# Editing a minibinder against a GyrI-like domain

The target was a bacterial GyrI-like small molecule binding domain protein.

Target sequence: METIVIKLNPELLENPDLDLRYTVPDRIEELSDKKIMDNGYDYLEGQNNPIGIWMKTESAEQNYQFIIDMLKKEMFLENDLSKSAEIYISKSDCDELENCKKVYPL

Starting binder: SISPEARKAAKLAIWHVFGQAAPGKETPSKEEEIEAAREYLDESTSEDLEAKYKPLTEEERQLARAFIRKEIERLQ

All structures and binding effects described here were predicted by computation, and none was measured.

## Round 1: K11→R + W15→D + F18→V

In helix 1 of the starting binder, the first reference, K11 paired with the target's D17, W15 lay among target residues including P10, L13, L18 and I51, and F18 touched the target's L18 and Y43. With these edits introduced, predicted affinity fell sharply. No reliable binding arrangement emerged. Placing a charge in the tryptophan's nonpolar site was a likely cause, though it was not tested alone.

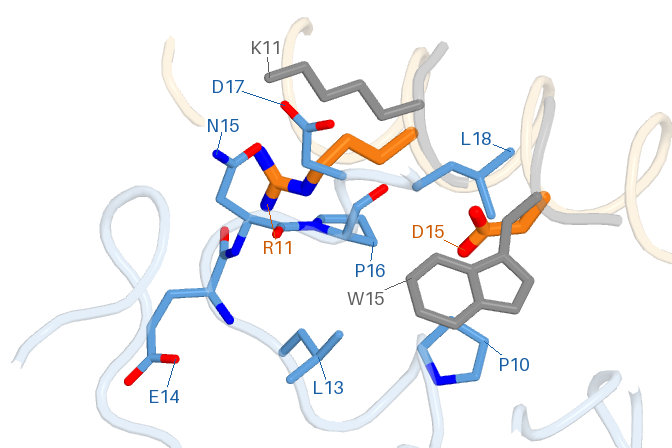
W15→D and K11→R, overlaid on the earlier pose near target P10, D17 and L18, with old side chains gray, new ones orange and target residues blue. Here and below, any dashes link polar atoms that lie close in one sampled model; the text counts only contacts that most of the models share.

## Round 2: K8→R

K8, in helix 1, rested on the target's P16 and hydrogen-bonded to its backbone at L13. The mutant preserved predicted binding, and the reference stood. Arginine also reached the target backbone at E11, but an extra hydrogen bond may gain little when it replaces one to water.

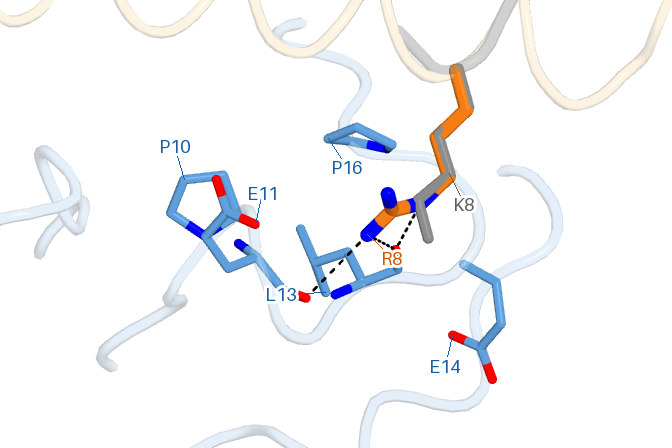
K8→R beside target E11, L13 and P16.

## Round 3: H16→R + S29→T + K54→L

H16, in helix 1, touched the target's N48 and hydrogen-bonded to its N49, while loop residues S29 and K54 had no lasting contacts. Modelled in complex, this variant seemed a weaker binder and was dropped. R16 bonded to target N48 instead, L54 grazed the same residue, and the binder's Q20 and Y53 also let go of target N49. Disruption of that polar network may explain the loss.

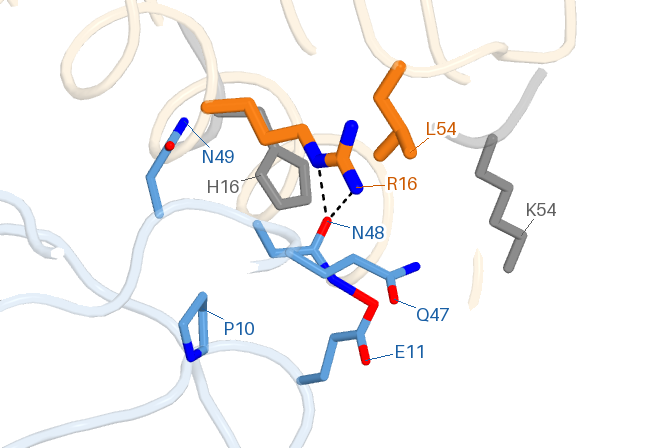
H16→R and K54→L near target N48 and N49.

## Round 4: G19→L + E33→K + E71→K

G19, in helix 1, grazed the target's Y43 and N49, while E33 in helix 2 and E71 in helix 4 formed salt bridges with its R21. The prediction flagged an affinity loss, so the reference stayed. In a shifted pose, L19 packed against target Y43, N49 and I51, K33 met target Y22, and K71 paired with target D19. These contacts apparently did not repay the lost bridges to R21.

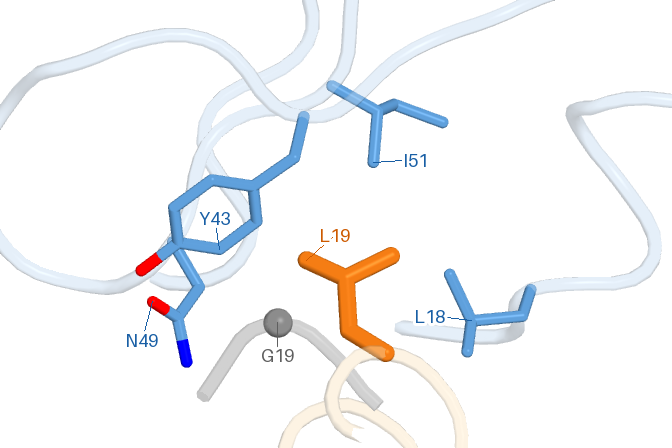
G19→L among target Y43, N49 and I51.

## Round 5: K8→Y + W15→Q + G19→Y

Along helix 1, K8 held the target backbone, W15 filled the nonpolar site, and G19 lay near target Y43. With these edits, predicted affinity fell, and they were discarded. The binder docked differently: Y8 took over much of the tryptophan's site, while Q15 moved to target Y41 and Y43. The rearrangement suggested that the site favored an aromatic occupant.

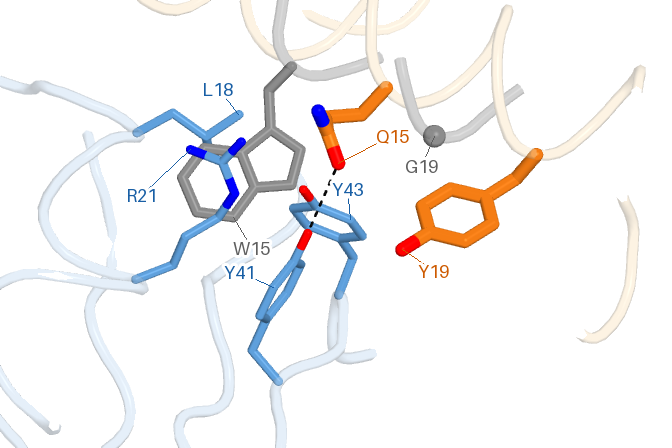
W15→Q and G19→Y near target Y41 and Y43, with the old binder overlaid on the new pose.

## Round 6: F18→S

The ring of F18 lay against the target's L18 and Y43. The mutant showed diminished binding in the model and was not kept. Serine hydrogen-bonded to Y43 but gave up the packing, and the binder's T27 lost its backbone pairing with target Y41. A small polar group seemed a poor substitute for a ring that covered nonpolar surface and perhaps supported the nearby loop.

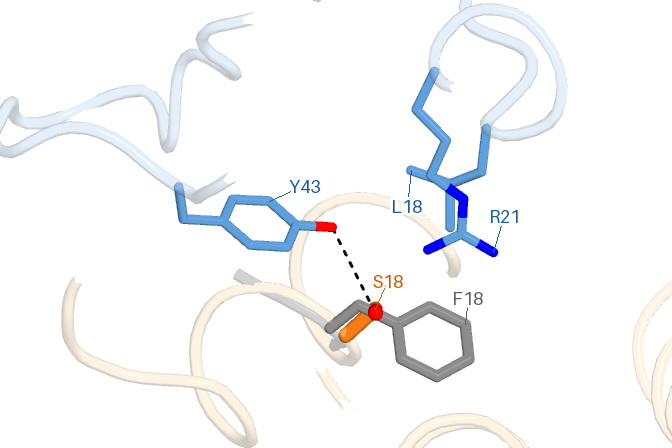
F18→S beside target L18, R21 and Y43.

## Round 7: K11→E + E33→D + Y53→F

K11 bonded to the target's N15 and D17, E33 to its R21 and Y41, and loop residue Y53 to its N49. The modelled variant appeared to bind more weakly, leaving the reference in place. E11 of the binder retained only packing against target P16, while D33 and F53 scarcely reached the target. Charge reversal, shortening and hydroxyl removal each cost polar contacts, so any could have contributed.

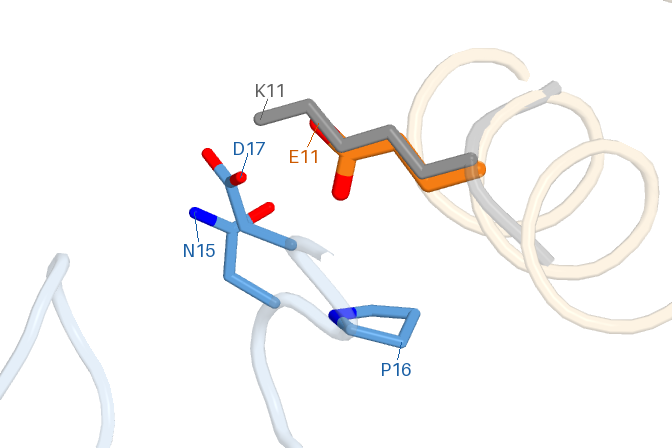
K11→E beside target N15, P16 and D17.

## Round 8: G19→S + E33→D + E71→V

G19 sat close to target Y43 and N49, and both glutamates paired with target R21. This set was flagged for a predicted loss of affinity and set aside. S19 hydrogen-bonded to target N49, and D33 kept the salt bridge this time, but V71 made no lasting contact. Losing that bridge, or the packing between binder F18 and target Y43, may have outweighed the additions.

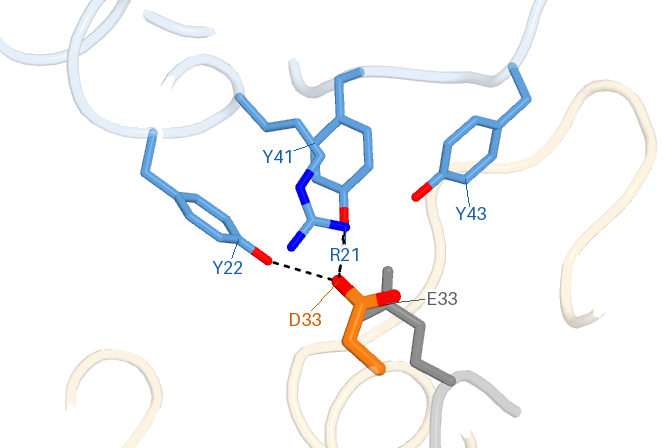
E33→D near target R21, Y22 and Y41.

## Round 9: K8→R + F18→E + K25→R

K8 bonded to the target backbone, F18 covered target L18 and Y43, and loop residue K25 paired with target E96. With the edits in place, predicted affinity fell steeply, and none was retained. E18 occupied the ring's position, R25 disengaged, and the binder's T27 and P28 lost contacts with target Y41. Since K8→R alone had been neutral, a carboxylate against nonpolar surface and a loosened loop were the likelier causes.

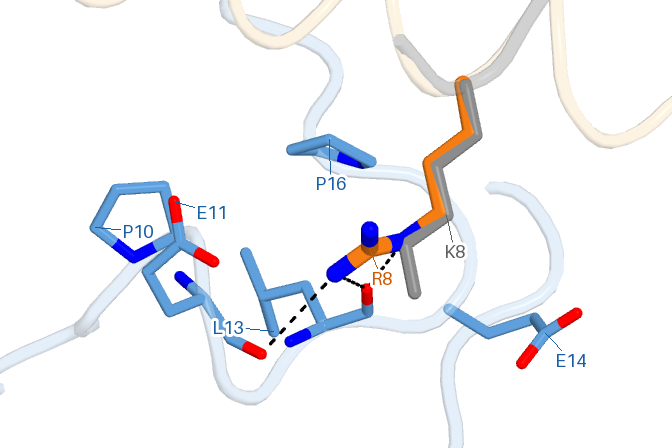
K8→R near target E11, L13 and P16.

## Round 10: K8→R + I14→V + T27→N

K8 bonded to target L13, I14 in helix 1 brushed target L18, and loop residue T27 paired backbones with target Y41 and packed against it. The mutant showed enhanced predicted binding and became the reference. R8 added its bond to target E11, V14 remained marginal, and N27 kept the backbone pairing. The binder's G24 gained a backbone bond with target Y43, although K25 lost its salt bridge. A better-seated loop was a plausible explanation, but no single edit could be credited.

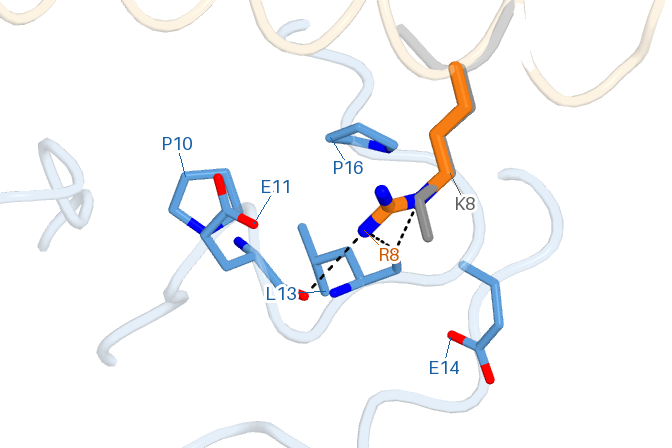
K8→R with target P10, E11, L13, E14 and P16.

## Round 11: R8→K + Q20→R + G24→A

R8 held the target backbone at E11 and L13, Q20 in helix 1 bonded to target N49, and G24 paired with target Y43. Modelled with the target, the variant seemed a far weaker binder and was rejected. Of those bonds, only the one to L13 survived. Glycine permits backbone shapes that alanine resists, which may have mattered in this loop, though the other edits could have shared the blame.

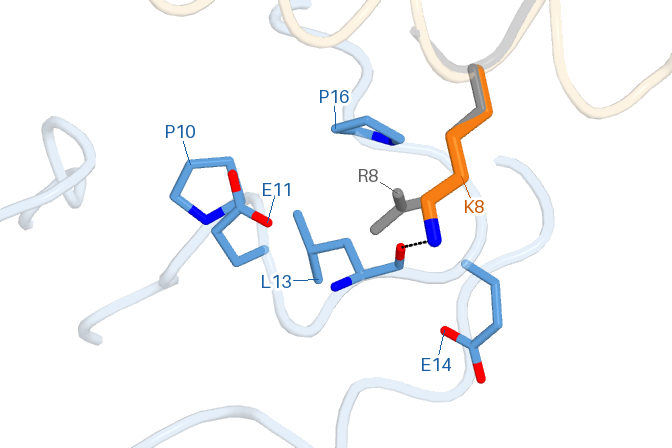
R8→K beside target E11, L13 and P16.

## Round 12: E26→G

Loop residue E26 sat near the target's similarly charged D95. The prediction indicated essentially no change in affinity, and the reference kept its glutamate. Glycine only skimmed target Y41 and D42, and the binder's Q20 lost its bond to target N49. Either the repulsion had been mild or its relief was offset.

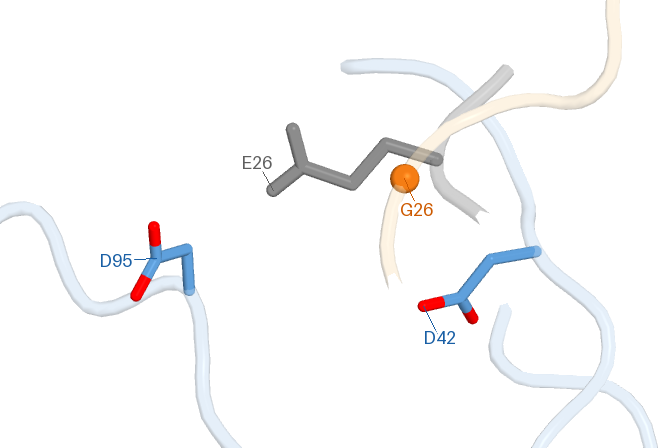
E26→G near target D42 and D95.

## Round 13: G19→T + P28→V + E71→W

G19 lay near target Y43 and N49, loop residue P28 rested on target Y41 and Y43, and E71 bridged to target R21. With these edits introduced, computed affinity fell, and the reference was unchanged. T19 packed against its neighbors, V28 still met the tyrosines, and W71 lay on R21 and bonded to target D19. However, the binder's N27 and E33 lost hydrogen bonds to target Y41, suggesting that added bulk could not replace well-placed polar contacts.

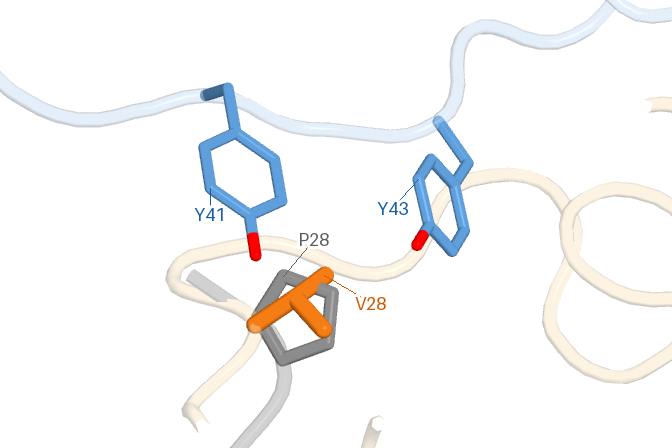
P28→V against target Y41 and Y43.

## Round 14: R8→I + Q20→L + E33→R

R8 bonded to the target's backbone, Q20 to its N49, and E33 to its R21 and Y41. Predicted binding was diminished in the mutant, which was dropped. I8 kept only packing against target P16, the binder's L20 disengaged, and R33 faced the positive charge of target R21. Binder G24 and P28 also lost their hold. Repulsion and missing hydrogen bonds probably both contributed.

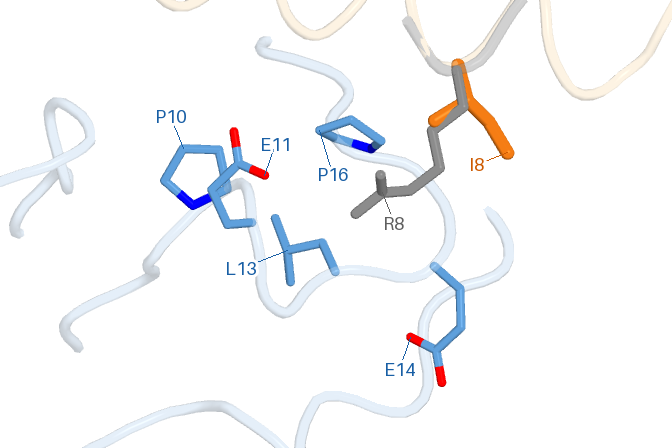
R8→I beside target E11, L13 and P16.

## Round 15: A22→L + E26→G + F67→R

A22, at the end of helix 1, just reached target Y43, E26 lay near target D95, and F67 in helix 4 had no stable contact. The modelled variant appeared to be a stronger binder and became the reference. L22 packed against Y43, and R67 formed a salt bridge with target D19 despite the nearby target R21. Because E26→G alone had been neutral, the gain probably came from the new packing, the new bridge or both.

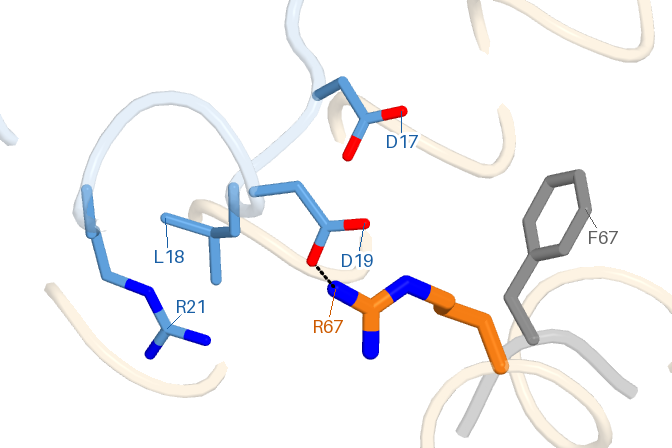
F67→R near target D19 and R21.

## Round 16: L22→F + P23→N + P28→M

L22 rested on target Y43, loop residue P23 brushed target Y43 and E45, and P28 touched target Y41 and Y43. The prediction flagged a loss of affinity, and the edits were not adopted. F22 and M28 both met Y43, but M28 missed Y41, N23 made no lasting contact, and binder E33 lost its bridge to target R21. Removing both prolines may have left the loop less well organized.

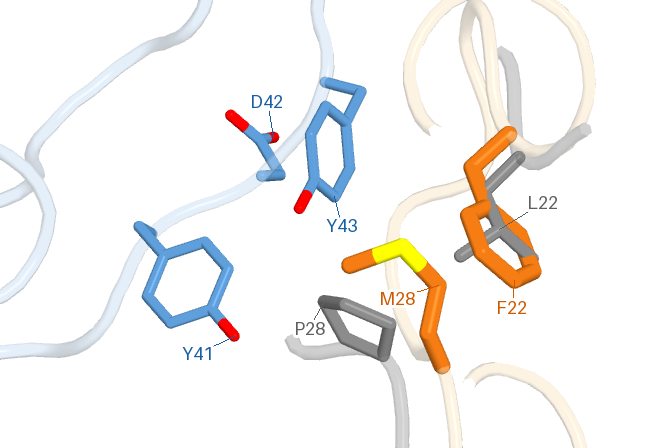
P28→M and L22→F near target Y41 and Y43.

## Round 17: P23→K

P23, just beyond helix 1, made only glancing contact with target Y43 and E45. With lysine introduced, predicted affinity rose, and the variant became the reference. K23 packed against Y43, with no salt bridge to E45 evident. Its long aliphatic stem probably covered the ring better, although greater backbone freedom could also have helped.

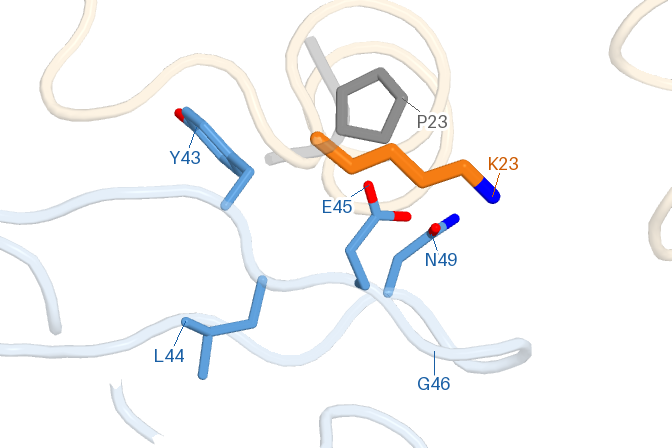
P23→K near target Y43, L44 and E45.

## What the predictions favored

The best design came from round 17 and carried K8→R + I14→V + A22→L + P23→K + E26→G + T27→N + F67→R. It was predicted to bind far better than the starting binder, with a confidently modelled interface.

Final binder: SISPEARRAAKLAVWHVFGQALKGKGNPSKEEEIEAAREYLDESTSEDLEAKYKPLTEEERQLARARIRKEIERLQ

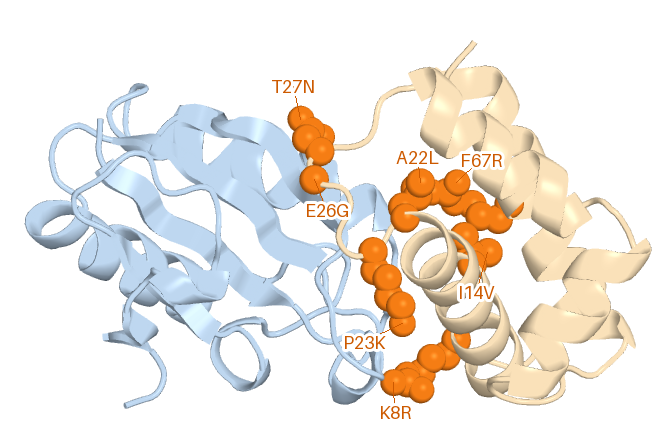
The final complex, with the target pale blue, the binder pale orange and side chains that differ from the start as orange spheres.

The predictions favored an aromatic core on helix 1, with W15 among the target's L8, P10, L13, P16, L18 and I51, and F18 against its L18 and Y43. Beside these, L12 supplied nonpolar packing, R8 bonded to the target backbone, and positively charged K11 met target N15 and D17. The binder's H16 and Y53 offered hydrogen bonds to target N49.

Target Y43 was best surrounded by the aliphatic surfaces of binder L22, K23 and P28, with G24 pairing with its backbone. The target's neighboring charges called for a mixed response: glutamates at binder positions 33 and 71 for R21, and arginines at 67 and 74 for D19.

The predictions disfavored polar or acidic replacements at binder positions 15 and 18. Variants that replaced G19, G24, P28, E33 or E71, or reversed the charge of K11, also fared worse, though always alongside other edits. New contacts tended to help when the aromatic core, the backbone pairing and the bridges to target R21 stayed intact.